Mutating a nanobody against a Bifidobacterium AbrB family transcriptional regulator

The target, an AbrB family transcriptional regulator from Bifidobacterium (possibly one domain of it): MTEAASATPTQQFEALTTVYERLRHSTDAAELSEFARRPLPDKSDQSGYSRATALLEAVAGNPHTPLEDRIFLAQTMPFPNILVKLAQDESVEVRKAVAANEQDKNWLVGRLTKDESPEVREIALRNARTSWKMRLEGAQDPRTSPETLEFLAGFGGERAPGGPDVLTSMIRRAVALNPNTSPNVVSRLASDPSPEVRNAAQRRLATR

The starting nanobody, numbered sequentially along the chain: EVQLVESGGGLVQAGGSLRLSCVASGITIEDDLLAWYRQPPGNERDWVATILDDYTKYADSVKGRFTVSRDNAKNTLYLQMNSLEPEDTATYYCWDDEDDIWGQGTLVTVSS

Here is the predicted structure of the unmutated complex.
């Protein structure tokens, strides 16, 4: 015997899939902007919260959503379904905002360390959420700017917050070996507390 | 839910061997930077070994005695500990860089 199905209170809401598809295809910038800026329901309203984040995904993925609203979503949202779409946005400014977002999960920021835009990569490498593996790979990447290489070489020193000693020394060693690292940074690393970093920097200086 | 669970600790005499395991669930560790740490009684947590792809690195105190490895099919990180010394007595933890999570630890006691 089955229990009777309870009545659903659907009278005030359109089906989620219908609204989602309408927003995804909308060319009405004012409508899209209104949805983008709508406050999220309290998390205790589980169905309303879930619905709102699904609708925001449709808005975030719509190229007719005004640029400033897509940037706003990229800056403020912590939701992977939304941020994945914005990480693929054609606008560098939107992708830069995702790369700077510290409410994101480490894996998404890590993907942006590989972005086509140098500006996006540089922001992602400086993000506090970026994993040590991604920082190490950035330090090894010959496309990484001298300024970001100097930033990465600061881990474990007086100039930057520490991290695990072994990981920060691996990054500084990679910086010493990177062809794009400025001569001043390489010279500083030749006096590094870590023997592996000193040796790499000294060999680099010897082969100028 | 994302979890790392260490096992394989126990009591062993000096000169003996143990193999620690760290099983991951809720994530895939294949491409991650992974590490073993240990916390001797009453002391701070010390780095032991790191693995990233085929690259491995060890603390000076364990070089030549410990080997870190992983089995991607079992989603498991290993630490083979040979020629154990009383100074290796500690709670051993695995750590995943990508998600910044730690296991709960497994105790290794090395008696003289």
């Amino acid at each position: 015997m089955t229990e009777a199905a309870s009545a659903t209170p659907t009278q005030q809401f359109e089906a989620l899939t219908t609204v989602y598809e309408r927003l995804r295809h909308s060319t009405d910038a004012a409508e899209l902007s209104e949805f983008a800026r709508r406050p999220l329901p309290d998390k205790s309203d589980q169905s309303g919260y879930s619905r709102a984040t699904a609708l925001l995904e449709a808005v975030a993925g719509n190229p007719h959503t005004p640029l400033e609203d897509r940037i706003f979503l990229a800056q403020t949202m912590p939701f992977p379904n939304i941020l994945v779409k914005l990480a693929q946005d054609e606008s560098v400014e939107v992708r830069k905002a995702v790369a700077a977002n510290e409410q994101d999960k480490n894996w998404l920021v890590g993907r942006l360390t590989k972005d086509e835009s140098p500006e996006v990569r540089e922001i992602a490498l400086r993000n506090a959420r970026t994993s040590w593996k991604m920082r190490l790979e950035g330090a090894q990447d010959p496309r990484t700017s001298p300024e970001t290489l100097e930033f990465l070489a600061g881990f474990g020193g007086e100039r930057a917050p520490g991290g695990p000693d072994v990981l920060t020394s691996m990054i500084r060693r990679a910086v010493a070996l990177n062809p794009n690292t400025s001569p001043n940074v390489v010279s500083r690393l030749a006096s590094d507390p870590s023997p592996e970093v000193r040796n790499a920097a000294q060999r680099r200086l010897a082969t100028r | 839910e994302v979890q790392l669970v260490e096992s394989g600790g126990g009591l062993v005499q000096a000169g003996g061997s143990l193999r620690l395991s760290c099983v991951a669930s809720g994530i895939t560790i294949e491409d991650d930077l992974l590490a073993w740490y240990r916390q001797p009684p009453g002391n701070e947590r010390d780095w032991v070994a790191t693995i990233l792809d085929d690259y491995t690195k060890y603390a000076d105190s364990v070089k030549g005695r410990f080997t870190v490895s992983r089995d991607n099919a079992k989603n498991t990180l290993y630490l083979q500990m040979n020629s154990l010394e009383p100074e290796d007595t500690a709670t051993y933890y695995c750590w995943d860089d990508e998600d910044d999570i730690w296991g709960q630890g497994t105790l290794v006691t090395v008696s003289s």

All structures and binding outcomes here are computed, so read them as plausible estimates rather than measurements.

Variant 1 is W95L+D97M, in the binder's CDR3 loop. W95 rests against target W132 and L167, while D97 lies against target S131 and W132 and hydrogen bonds to the backbone of W132 and K133. Compared with the starting design, our incumbent, which tag fits: better, worse or tie?

Prediction: Worse, by a wide margin. The variant cannot be placed reliably on the target. It gives up both a large ring and a hydrogen bond acceptor, and this result alone cannot say which loss matters.

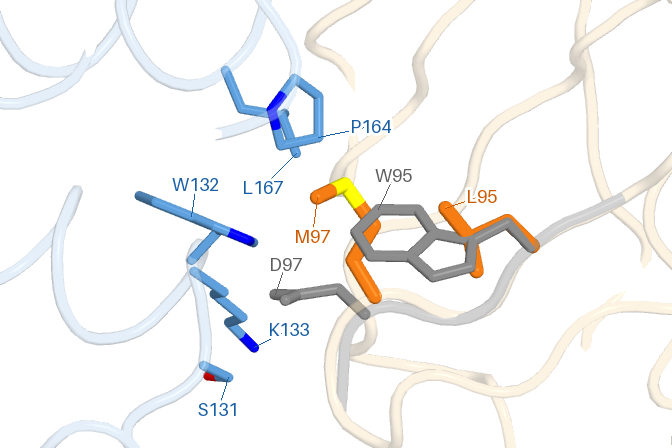
W95L+D97M laid onto the earlier design's pose near target S131, W132, K133 and L167, with old side chains gray, new ones orange and target residues blue. Each close-up shows one of several predicted models, with close polar atoms joined by dashes; only those that persist from model to model count as bonds in the text.

Variant 2 is D32N, in CDR1, where the aspartate has no consistent contact with the target. Would you call the result a stronger or weaker binder?

Prediction: Neither; it is comparable, and the incumbent stays. The asparagine finds no lasting partner either, which suggests that the negative charge here matters little.

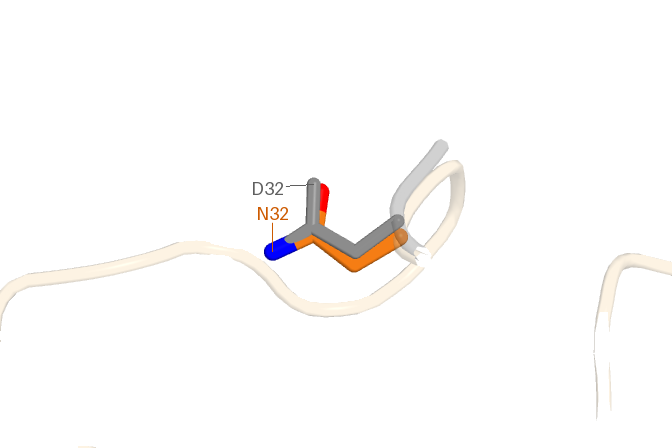
D32N, with no target residue close enough to be drawn.

Variant 3 is D32L, which replaces the same unpartnered aspartate with a hydrophobic side chain. Is this the better binder?

Prediction: No, it is comparable, and D32 is kept. The leucine only grazes target K133, probably too lightly to bury useful surface.

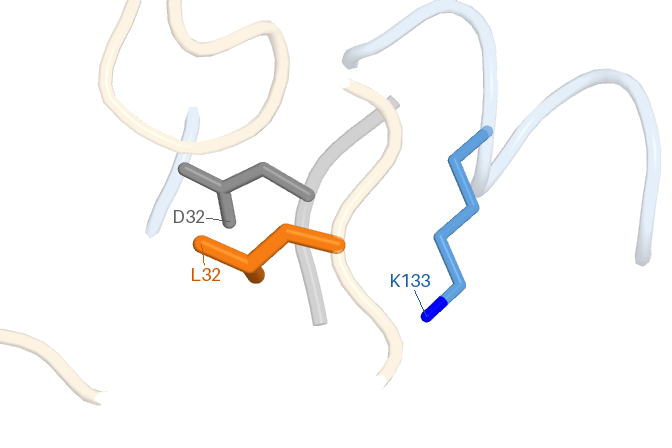
D32L beside target K133.

Variant 4 is L33Y, also in CDR1. The leucine nestles against target K133 and L167. Would the variant bind any differently from the incumbent?

Prediction: Yes, more weakly, and no dependable bound arrangement emerges. Leucine suits target L167 and the hydrocarbon stretch of K133. Tyrosine is longer, more rigid and polar at its tip, so it may not fit between these two helical residues.

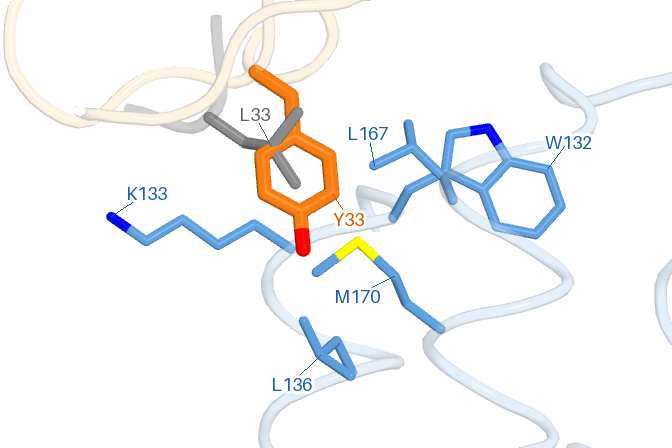
L33Y among target W132, K133, L136, L167 and M170.

Variant 5 is T50A, in CDR2. The threonine brushes target V166 and L167. Is complex formation favoured or disfavoured?

Prediction: Disfavoured. The binder's position on the target becomes uncertain. Such light contacts hardly explain the loss, though threonine may fill space or support neighbouring binder side chains in a way alanine cannot.

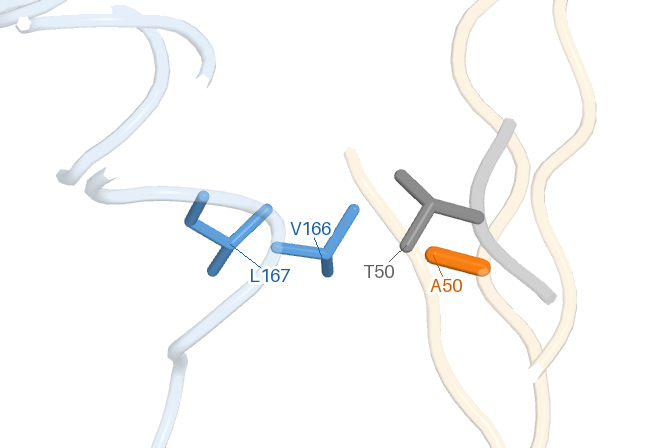
T50A beside target V166 and L167.

Variant 6 is K57H+E98G. In CDR2, K57 leans on target V166 and forms a salt bridge with target E196. In CDR3, E98 lies against target W107 and hydrogen bonds to target S131 and, through its own backbone, to target N106. Is this better, worse or a tie?

Prediction: Worse, with no trustworthy placement of the binder. Histidine is shorter than lysine and mostly neutral, so it probably loses the salt bridge, while glycine removes a side chain and loosens the loop. Either mutation, or both, could be responsible.

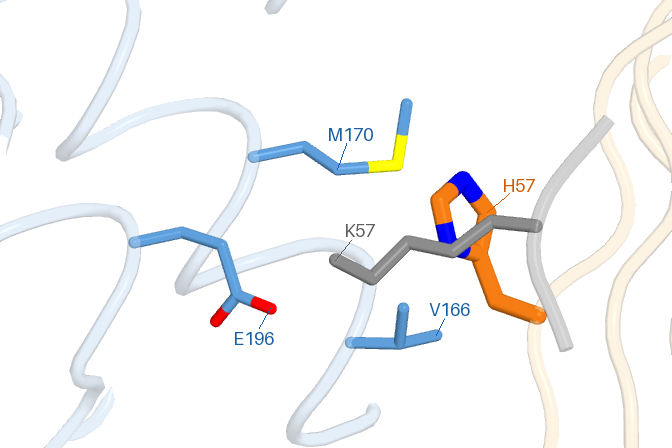
K57H near target V166, M170 and E196.

Variant 7 is W95I, changing only the CDR3 tryptophan that meets target W132 and L167. Would you expect a stronger or weaker binder?

Prediction: Much weaker, and the model settles on no clear complex. Isoleucine is hydrophobic too, so greasiness alone seems insufficient. The site probably needs the broad, flat ring, a reading that also fits the earlier variant containing W95L.

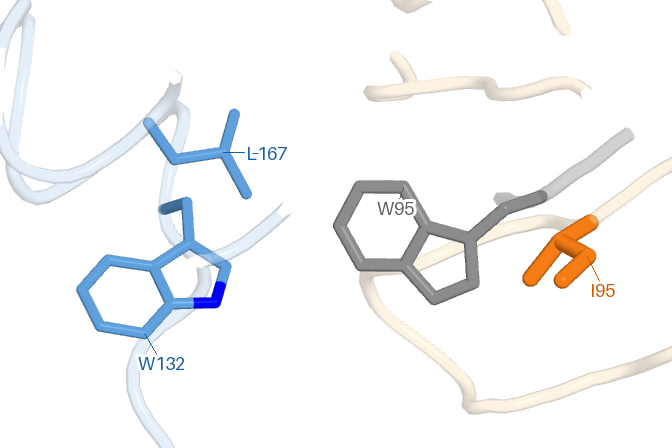
W95I beside target W132 and L167.

Variant 8 is D97L. This CDR3 aspartate sits against target S131 and W132 and hydrogen bonds to the target backbone at W132 and K133. Does leucine make the better binder?

Prediction: No, a far worse one, whose contacts cannot be assigned with confidence. Target W132 and K133 begin a helix, where backbone NH groups lack their usual partners and welcome a carboxylate. Leucine has a similar shape but accepts no hydrogen bonds, which likely leaves those groups unsatisfied.

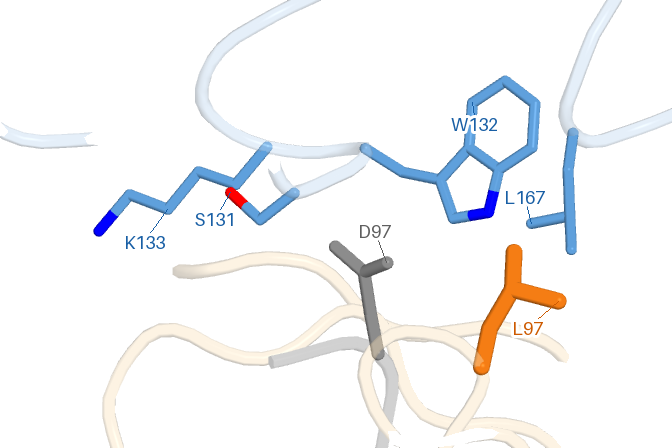
D97L near target S131, W132, K133 and L167.

Variant 9 is D31T+D97S. In CDR1, D31 hydrogen bonds through its backbone to target K133, while D97 engages the target backbone at W132 and K133. Would these small polar replacements change binding?

Prediction: Yes, it is far weaker, with no reliable pose. Serine can hydrogen bond but may lack the reach and charge of aspartate. That fits the other replacements of D97, although a contribution from D31T cannot be excluded.

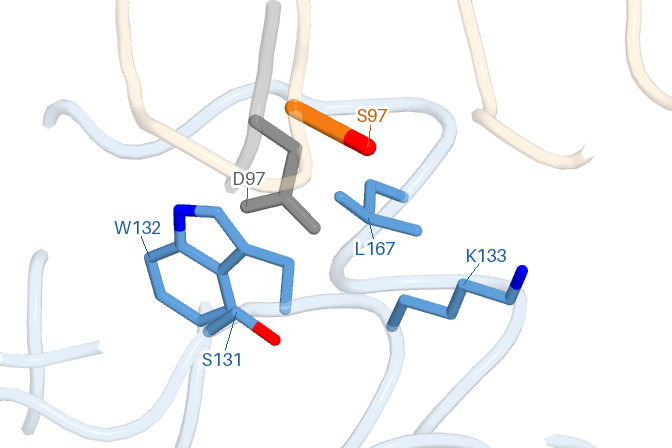
D97S near target S131, W132, K133 and L167.

Variant 10 is Y55D, in CDR2. The tyrosine rests on target M170. Does the mutation favour or disfavour complex formation?

Prediction: It favours it, and this variant becomes the incumbent. The aspartate makes no persistent contact with the target, so its contacts do not explain the gain. Removing the bulky ring might let the loop settle more comfortably, but that is conjecture.

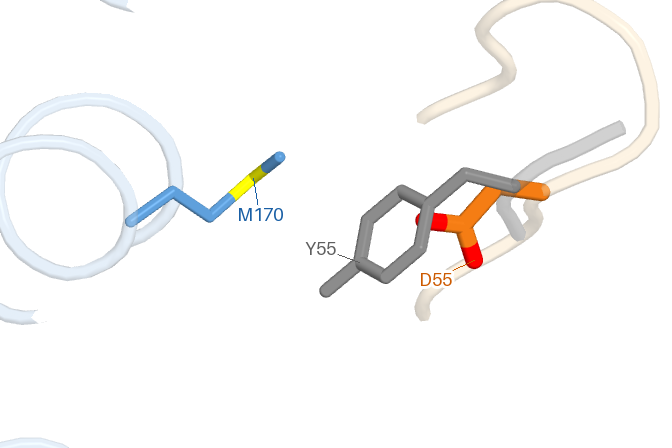
Y55D beside target M170.

Variant 11 adds D100Y to the incumbent carrying Y55D. This CDR3 aspartate only skims target N106. How would you tag it: better, worse or tie?

Prediction: Far worse, so D100 stays. The tyrosine lies against target S131 and W132 and hydrogen bonds to the backbone of target T130, gains that do not account for the result. It may crowd the region that binder W95 and D97 already use, or the lost charge may matter.

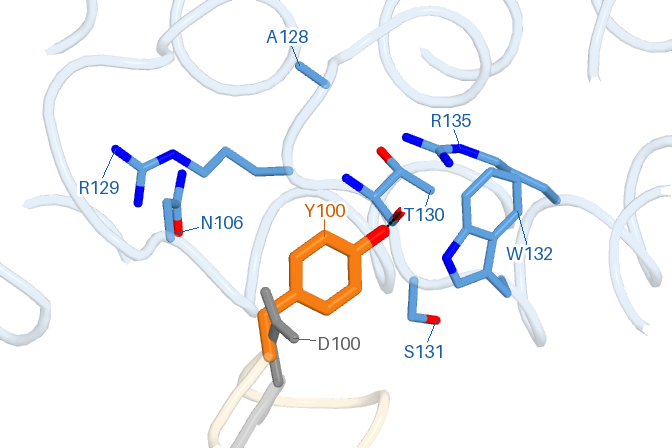
D100Y near target N106, T130, S131, W132 and R135.

Variant 12 is T50A, this time in the presence of Y55D. The threonine again lies just within reach of target V166 and L167. Is the result a stronger or weaker binder?

Prediction: Much weaker. The alanine has no stable target contact, and elsewhere binder E98 no longer rests against target W107. With losses in both backgrounds, T50 seems to help seat the binder more than its own contacts suggest.

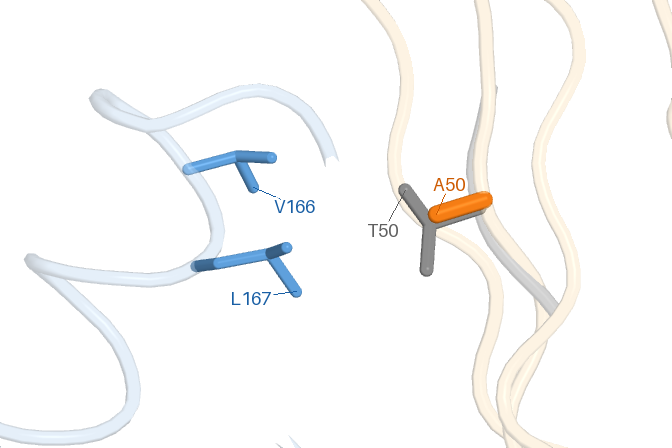
T50A with target V166 and L167.

Variant 13 is D99Y, in CDR3. The aspartate makes only glancing contact with target N106. Is this a better binder than the incumbent?

Prediction: Yes, better, and D99Y joins Y55D in the incumbent. The tyrosine settles against target W107, while binder E98 loses its packing there. An aromatic ring is probably a better partner for that tryptophan than a charged glutamate is.

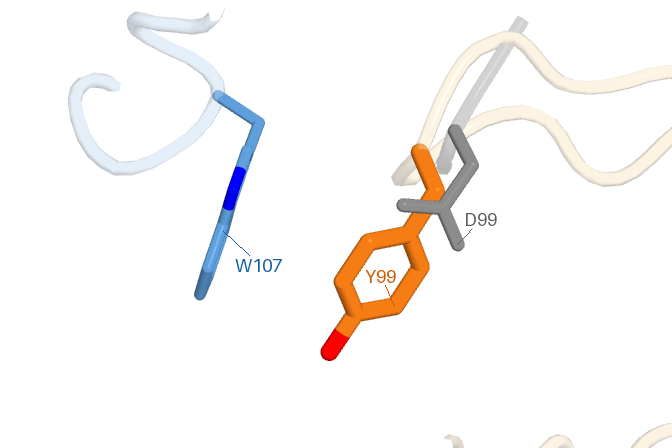
D99Y beside target W107.

Variant 14 is K57R+E98W. In the current incumbent, K57 lies against target V166 and M170, and E98 just brushes target W107 and S131. Would the pair make the nanobody bind any differently?

Prediction: Yes, more strongly, and both mutations are carried forward. R57 keeps the contacts with target V166 and M170 and forms a salt bridge to target E196, as lysine did in the starting design. W98 spreads across target W107, G110, R111 and M134. Arginine's reach and tryptophan's broad surface are both plausible reasons, but neither mutation is tested alone.

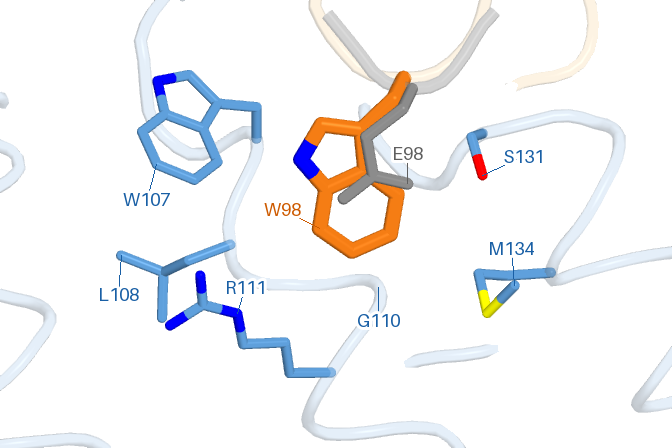
E98W among target W107, G110, R111, S131 and M134.

Variant 15 is D32N+D53G, in CDR1 and CDR2 respectively. Neither aspartate is in regular contact with the target. Is complex formation favoured or disfavoured?

Prediction: Disfavoured, and the incumbent stands. Neither new residue engages the target, so contacts offer no explanation. D32N alone made little difference earlier, which hints that glycine may loosen CDR2, but D53G is not isolated and the background has changed.

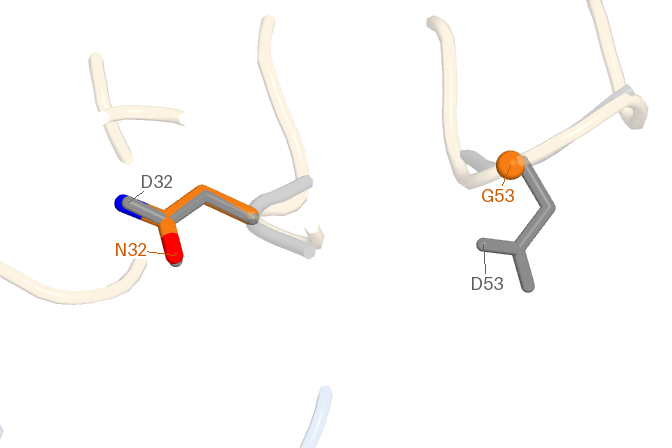
D32N+D53G, with no target residue near enough to be drawn.

The best design overall carries Y55D+K57R+E98W+D99Y. It is predicted to bind far better than the start, and its interface is modelled with confidence.

Its sequence: EVQLVESGGGLVQAGGSLRLSCVASGITIEDDLLAWYRQPPGNERDWVATILDDDTRYADSVKGRFTVSRDNAKNTLYLQMNSLEPEDTATYYCWDDWYDIWGQGTLVTVSS

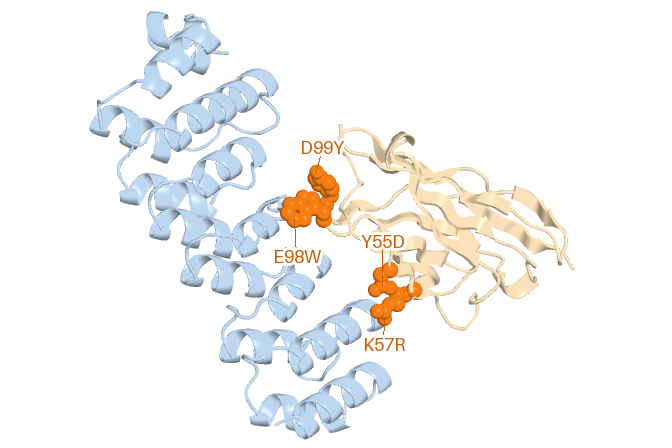
The whole final complex, with the target pale blue, the binder pale orange and the side chains that differ from the start as orange spheres.

For this target, the predictions favour a binder anchored by CDR3 at the helix beginning with target W132. That means a broad aromatic ring at binder position 95, against target W132 and L167, and an aspartate at 97 to accept hydrogen bonds from the target backbone. Nearby, leucine is preferred to tyrosine at binder position 33, and threonine to alanine at 50. Binder W47 meets target V166, while binder L52 and the backbone of D31 meet target K133, though no variant tests these individually.

Around that core, the predictions favour aromatic side chains facing target W107: tyrosine at binder position 99, and tryptophan at 98 when combined with an arginine at 57 that reaches target E196. They also prefer aspartate to tyrosine at binder position 55, for unclear reasons, while single changes at 32 make little difference. They argue against shrinking W95, replacing D97, or making the paired mutations K57H+E98G and D32N+D53G. They also disfavour tyrosine at binder position 100, where added contacts come with much weaker predicted binding.